Scientist: How does this 67-residue minibinder sit on its target, a DUF695 domain-containing protein?

Target: MGFLDALFGKSRPPKARLEKLFALSTAAVPFAELGWTPAGRCGLTLKPATSLDFRSAAEELKELLHLAVKETKTRMEIRDDEYRYRWLLFEDPDWDDLVALVHMAAQTLADNGYDTQLLAAVFPFKGPGGEKLYIIYNYKRGSFYPYLPTGKEGRDHNTELRLFTLLEKELPWEKDVSFWYPIRNCPV

Starting binder: RRRRRRRRRRVRRKLIRYYRQQMRVLREEIEALEEAGADDDESRRRLRTNRAGFHWYSSLLARVERN

The predicted pose of the binder on its target:
Amino acid sequence: MGFLDALFGKSRPPKARLEKLFALSTAAVPFAELGWTPAGRCGLTLKPATSLDFRSAAEELKELLHLAVKETKTRMEIRDDEYRYRWLLFEDPDWDDLVALVHMAAQTLADNGYDTQLLAAVFPFKGPGGEKLYIIYNYKRGSFYPYLPTGKEGRDHNTELRLFTLLEKELPWEKDVSFWYPIRNCPV
Amino acid sequence: RRRRRRRRRRVRRKLIRYYRQQMRVLREEIEALEEAGADDDESRRRLRTNRAGFHWYSSLLARVERN
Repeated sequence: MGFLDALFGKSRPPKARLEKLFALSTAAVPFAELGWTPAGRCGLTLKPATSLDFRSAAEELKELLHLAVKETKTRMEIRDDEYRYRWLLFEDPDWDDLVALVHMAAQTLADNGYDTQLLAAVFPFKGPGGEKLYIIYNYKRGSFYPYLPTGKEGRDHNTELRLFTLLEKELPWEKDVSFWYPIRNCPV
Repeated sequence: RRRRRRRRRRVRRKLIRYYRQQMRVLREEIEALEEAGADDDESRRRLRTNRAGFHWYSSLLARVERN
């Protein structure tokens, strides 16, 4: 069972918690002090609904995002994967643009009644040795968790726990480690 | 051509409305936190992040209105 299936497969999905995402807007500074800098890209993943109302809301979102990314000079891509999950992908060296565009996309869906379709927001960071750290926001739980993959199947859990501890006051972290799902084949 | 221009103007107005709405919500939350006077770590974090969000939407609004 993949990462997205675990997030979406609940029998009664909880309401998305969008407000905590903005903790990221100031967190880049303490991350950088520990040697982790934003990679200049991010992604928002969601499960599209099949209704005509959802299709209309998704079209409205595309129109708003197209204008917003033009104003911020952000590269945007919308990608559906083989499991029918949708990724909104953004590339911009300006960290504030990335956080705000993800928030805007999520808020637009929530305002149209589709917050239950939101799964995760994913923010890659680069480490001093070229490591790739993912900071992931779980919309269903309203919390962040770190994921630092090593090789094909491993993760550096010691570093993940150290970041969780050192940055305790900067982000609303996921305290139940069993919800620190790995991401396979992440597009960002 | 005329339909595309009208649609772009409508979308632009929606975007401006959205930025203004987010600023109002953030302003109200900032004011509530300031009036409560709580000085714990969670309250400080919420205040800091809400202020950052407000300033970011203000910047986006200025960019859109300039164009």

Colleague: It binds in the model through two helices. On helix 1, V11 and L15 lie against the target's L64 and L67. On helix 2, W56 rests on target D96 and A100, and Y57 on target F22 and H103, while binder D41 and R48 form salt bridges with target K169 and E170. All structures and effects here come from comparing computed interfaces, not from measurement.

Scientist: The first step is R45L, in the binder's helix 2. What happens?

Colleague: The arginine only grazes target K169 and P172. Replacing it gives a predicted gain, and this design becomes the baseline, the one that further substitutions build on. Leucine settles against target E170 and L171, probably because a compact nonpolar side chain suits that spot.

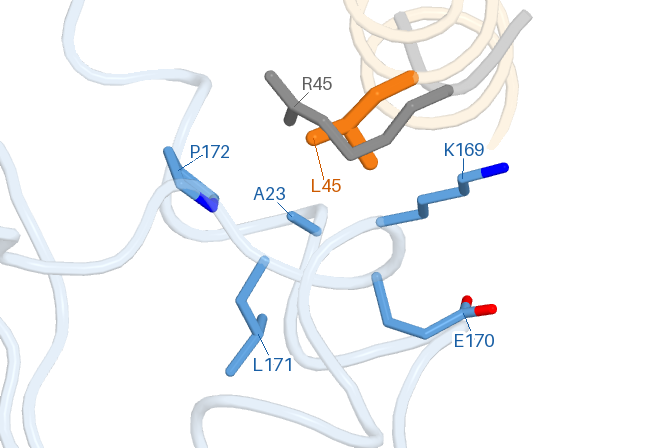
R45L beside target K169, E170, L171 and P172, with the old side chain gray, the new one orange and target residues blue. Only one of the repeated predictions is pictured each time, with dashes for its possible hydrogen bonds; the description keeps to bonds found in a majority of the models.

Scientist: What about L45K, at that same contact with target E170 and L171?

Colleague: Predicted binding is greatly reduced, so leucine stays. The binder can no longer be placed reliably. A positive charge near target K169 may be unwelcome, though that doesn't explain why lysine fares worse than the original arginine.

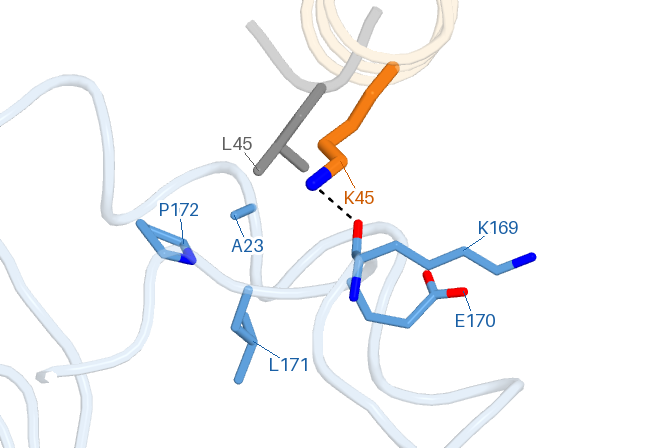
L45K with target K169, E170, L171 and P172.

Scientist: And K14R with D41N?

Colleague: K14, on helix 1, brushes target E60 and L64, while D41, on helix 2, pairs with target K169. Predicted binding is essentially unchanged, and neither is kept. Arginine lies along both target residues and makes a salt bridge with E60; asparagine still touches K169 but loses the charge pairing. The two effects may cancel.

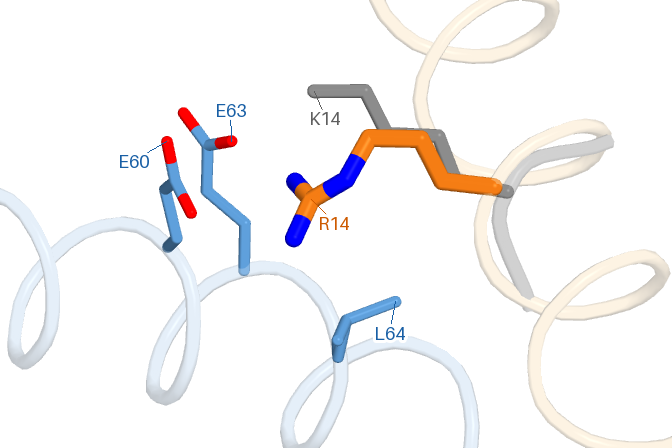
K14R with target E60, E63 and L64.

Scientist: How does Y18H with L45V fare?

Colleague: In the baseline, Y18 on helix 1 rests on target M104, and L45 on target E170 and L171. The variant is a poorer predicted binder and is dropped. The binder shifts: its histidine meets target Q107, its valine finds no lasting partner, and its L15 leaves target M104. Valine may be too short, but either substitution could be responsible.

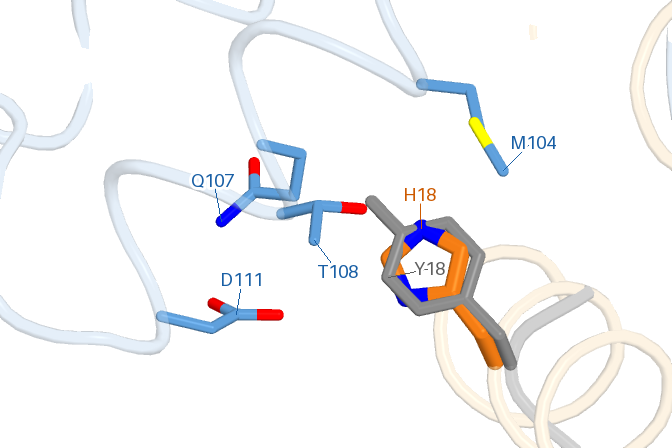
Y18H with target M104, Q107, T108 and D111.

Scientist: What do R12Y, K14F and L15F do together on helix 1?

Colleague: R12 leans on target L67, K14 skims target E60 and L64, and L15 nestles among target L64, L67, A68 and M104. The result is a large predicted loss, and the baseline stands. No dependable pose emerges to explain it. Phenylalanine might crowd the space leucine fills, but that is only a guess.

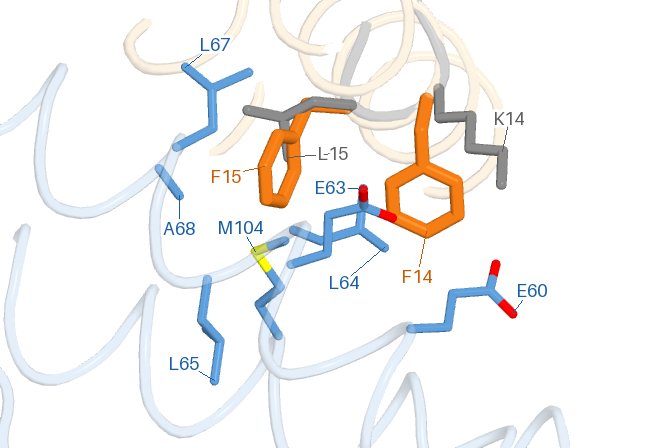
L15F and K14F overlaid on the baseline pose, with target E60, L64, L67, A68 and M104.

Scientist: And V11T with Y18F, on the same helix?

Colleague: V11 touches target E63, L64 and L67, and Y18 touches target M104. The pair is predicted to strengthen binding greatly, and both enter the baseline. Threonine keeps valine's neighbours, while phenylalanine reaches target Q107 as well as M104. A ring without a hydroxyl may sit more comfortably there, although this step cannot separate the two substitutions.

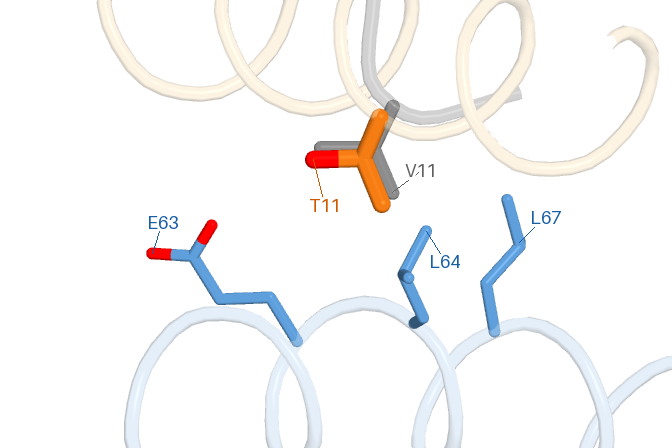
V11T with target E63, L64 and L67.

Scientist: What about L60W and N67S?

Colleague: L60, on helix 2, hardly reaches target T72 and A100, and the terminal N67 hydrogen-bonds to target E71. Predicted binding is improved, so both are kept. Tryptophan spreads over target A68, T72 and D97, while serine makes no consistent contact. Binder L26 now meets target E19, and binder W56 hydrogen-bonds to target D97. The larger ring plausibly fills unused space, offsetting the loss of binder R63's salt bridge to D97 and binder Y57's hydrogen bond to the target backbone.

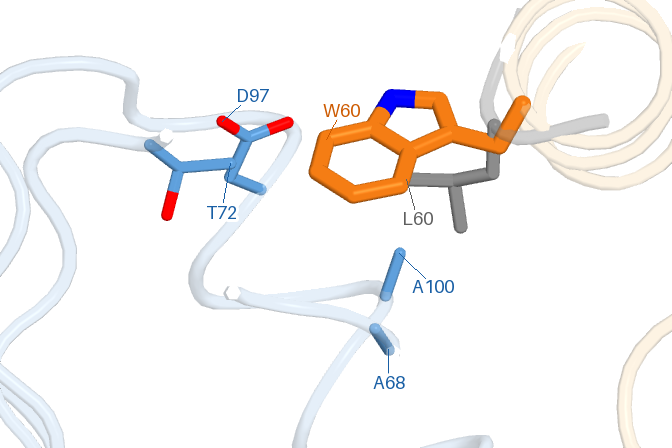
L60W with target A68, T72, D97 and A100.

Scientist: How do D41Y, L45W and R46L affect helix 2?

Colleague: D41 pairs with target K169, L45 lies on target E170, L171 and P172, and R46 sits near the similarly charged target R17. This is a far poorer predicted binder, and none is retained. Tyrosine trades the salt bridge for a hydrogen bond to K169's backbone, L46 just grazes R17, and tryptophan turns toward target K20, A23 and P172. It may be too bulky for leucine's site, though the blame could be shared.

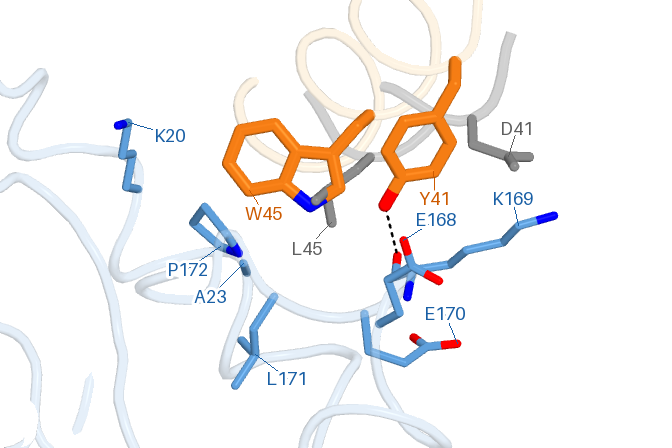
L45W and D41Y with target K20, A23, K169, E170 and P172.

Scientist: And L45I with T49I?

Colleague: L45 has those same partners, and T49, a turn along, touches target K20, F22 and A23. The pair is predicted to impair binding severely and is discarded. I45 scarcely reaches target K169, and I49 exchanges target F22 for E19. Perhaps the bigger residue at 49 unseats the helix, but the two effects are entangled here.

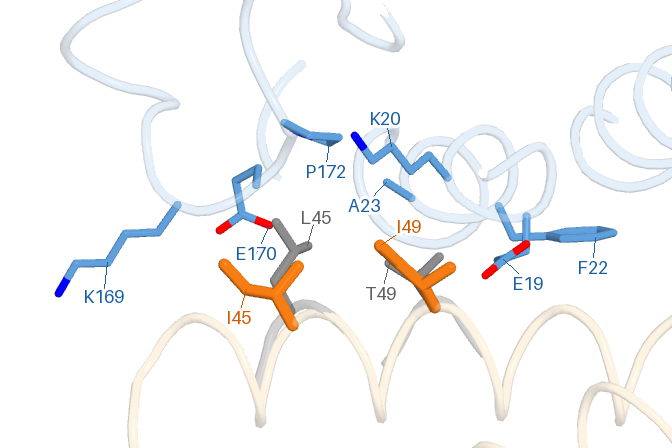
T49I and L45I with target E19, K20, F22, A23 and K169.

Scientist: What comes of L26F, N50H and W56V?

Colleague: L26 on helix 1 touches target E19, which N50 on helix 2 only brushes. W56 covers target D96, D97 and A100, hydrogen-bonding to D97. Together the substitutions bring a predicted gain and join the baseline. F26 spans target E19, F22 and H103, H50 rests on E19, and V56 meets target F22, D96 and A100. Binder W60 gains target A100 and L101, and binder Y57 recovers its hydrogen bond to target M104's backbone. Closer packing around F22 may be the reason, with no single substitution shown to be the cause.

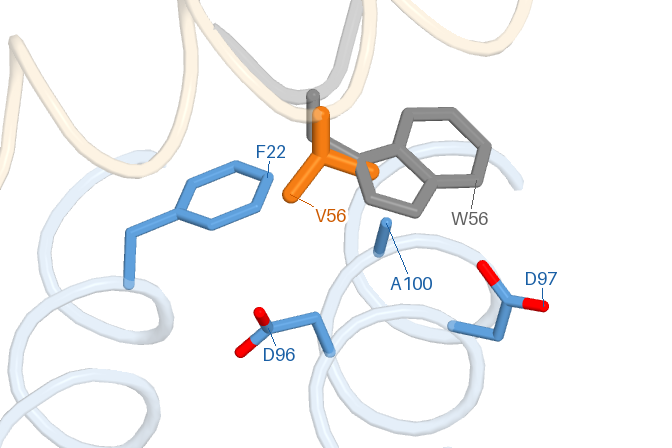
W56V with target F22, D96, D97 and A100.

Scientist: What does L45I do alone, with leucine now on target E170 and L171?

Colleague: It leaves predicted binding about the same, and leucine remains. Isoleucine lies against target K169 and E170, although binder D41 loses its salt bridge. A nonpolar residue of this size seems sufficient. That casts suspicion on T49I in the earlier pair, with the caveat that the baseline has since changed.

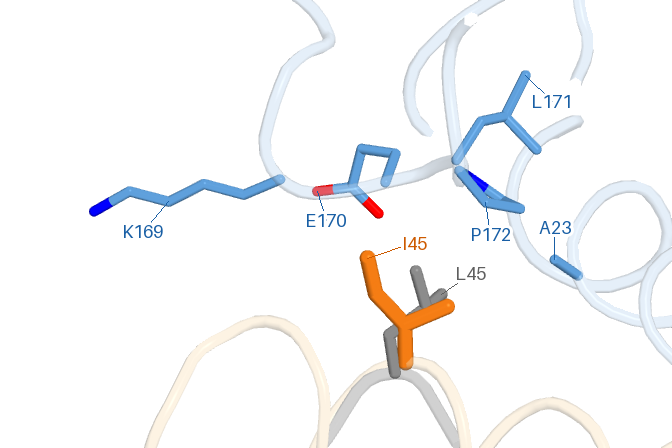
L45I with target K169, E170, L171 and P172.

Scientist: And L15V, where leucine sits among target L64, L67, A68 and M104?

Colleague: There is no clear predicted change, so it isn't adopted. Valine holds only L64 and L67, while binder Y19 picks up M104, which may compensate for the shorter side chain.

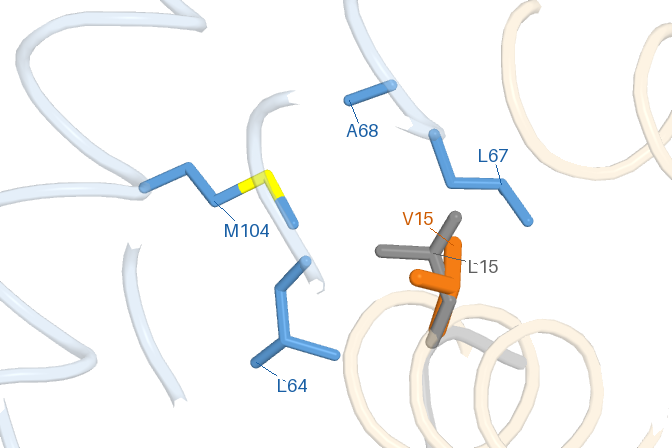
L15V with target L64, L67, A68 and M104.

Scientist: How about D41R, V56L and Y57F on helix 2?

Colleague: D41 pairs with target K169, and V56 touches target F22, D96 and A100. Y57 lies against target F22 and H103, hydrogen-bonding to H103 and the backbone of M104. The combination is predicted to weaken binding and is set aside. Arginine forms a salt bridge with target E168 instead, leucine keeps valine's partners, and phenylalanine still packs but cannot make tyrosine's hydrogen bonds. The missing hydroxyl is a plausible cause, though it isn't isolated.

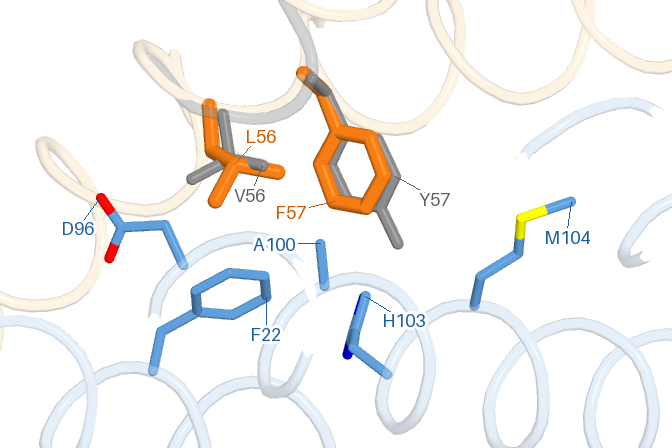
Y57F and V56L with target F22, D96, A100, H103 and M104.

Scientist: And R12F, K14F and R63Y?

Colleague: R12 rests on target L67, K14 now has a salt bridge with target E60, and R63 on helix 2 hydrogen-bonds to target A68's backbone. Predicted binding is reduced, and the baseline holds. The rings meet target L67, L64 and E71, respectively, but the salt bridge and hydrogen bond disappear. Aromatic packing apparently doesn't repay those polar interactions.

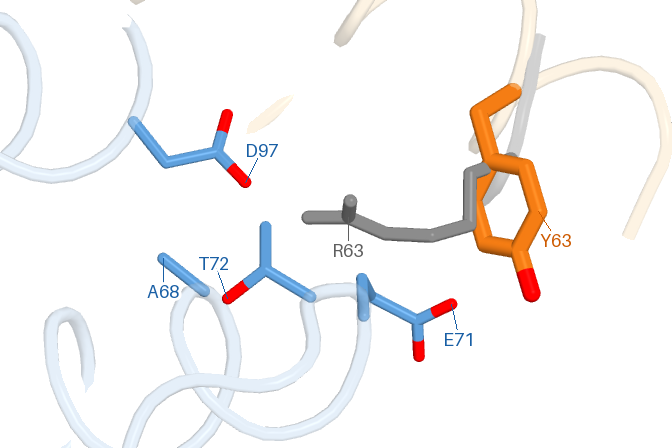
R63Y with target A68, E71, T72 and D97.

Scientist: What happens with T11V and E42D?

Colleague: T11 touches target E63, L64 and L67, while E42 on helix 2 has no regular partner. Predicted binding is about level, and neither is carried forward. Valine takes the same contacts, and aspartate also stays off the target. Shape seems to matter more than the hydroxyl at 11, suggesting that Y18F supplies the predicted gain it shares with V11T.

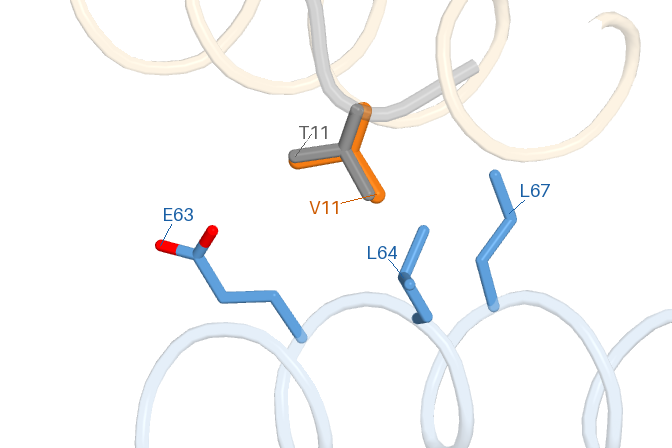
T11V with target E63, L64 and L67.

Scientist: And T11N with F18V?

Colleague: T11 has those same neighbours, and F18 spans target M104 and Q107. This step is a predicted loss and isn't kept. Asparagine retains only target L67, and valine only M104. Thinner packing at either position, or both, probably accounts for it.

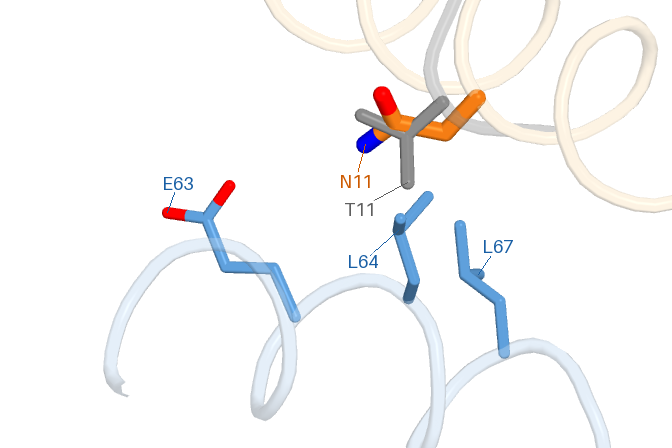
T11N with target E63, L64 and L67.

Scientist: What about R8K with F18Y?

Colleague: R8, on helix 1, is near the positive charge of target K70, and F18 lies on target M104 and Q107. The pair is predicted to impair binding, so the baseline stays. Lysine makes no stable contact. Tyrosine leaves M104 and hydrogen-bonds to target D111 and the backbones of Q107 and T108. Polar groups must shed water to pair, so these bonds may be worth less than the lost nonpolar contact. That fits the Y18F step, though R8K could contribute.

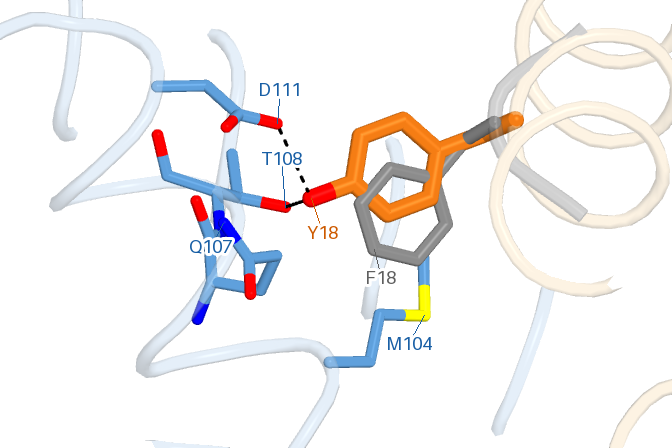
F18Y with target M104, Q107, T108 and D111.

Scientist: Which design comes out best overall?

Colleague: The one carrying V11T, Y18F, L26F, R45L, N50H, W56V, L60W and N67S. It is a far better predicted binder than the start, with a confidently modelled interface.

Its sequence: RRRRRRRRRRTRRKLIRFYRQQMRVFREEIEALEEAGADDDESRLRLRTHRAGFHVYSSWLARVERS

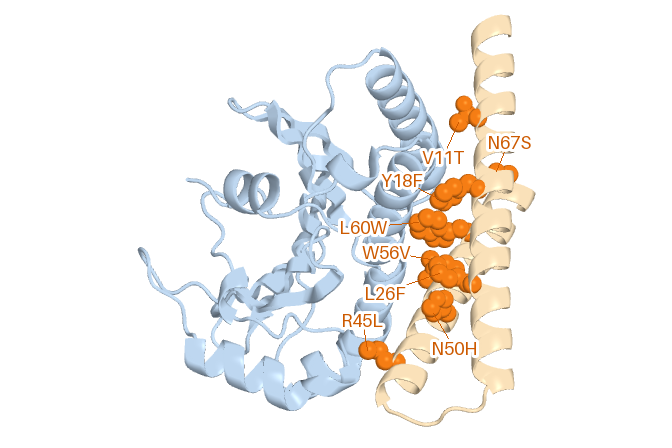
The whole final complex, with the target pale blue, the binder pale orange and side chains that differ from the start as orange spheres.

Scientist: So what does this target want from a binder?

Colleague: The predictions favor nonpolar packing sized to each site. On helix 1, that means threonine or valine at 11 and leucine or valine at 15 against target L64 and L67, plus phenylalanine at 18 on target M104 and Q107. On helix 2, they favor leucine or isoleucine at 45 beside target E170. Grouped substitutions also support binder F26 and V56 around target F22, and binder W60 by target D97, A100 and L101.

They lean toward keeping the binder's small T49, Y57's hydroxyl and the polar contacts of K14, D41 and R63, again on evidence from combinations. They argue against lysine at 45 and, less directly, against valine or tryptophan there, smaller or more polar residues at 18, and clustered aromatic rings at 12, 14 and 15.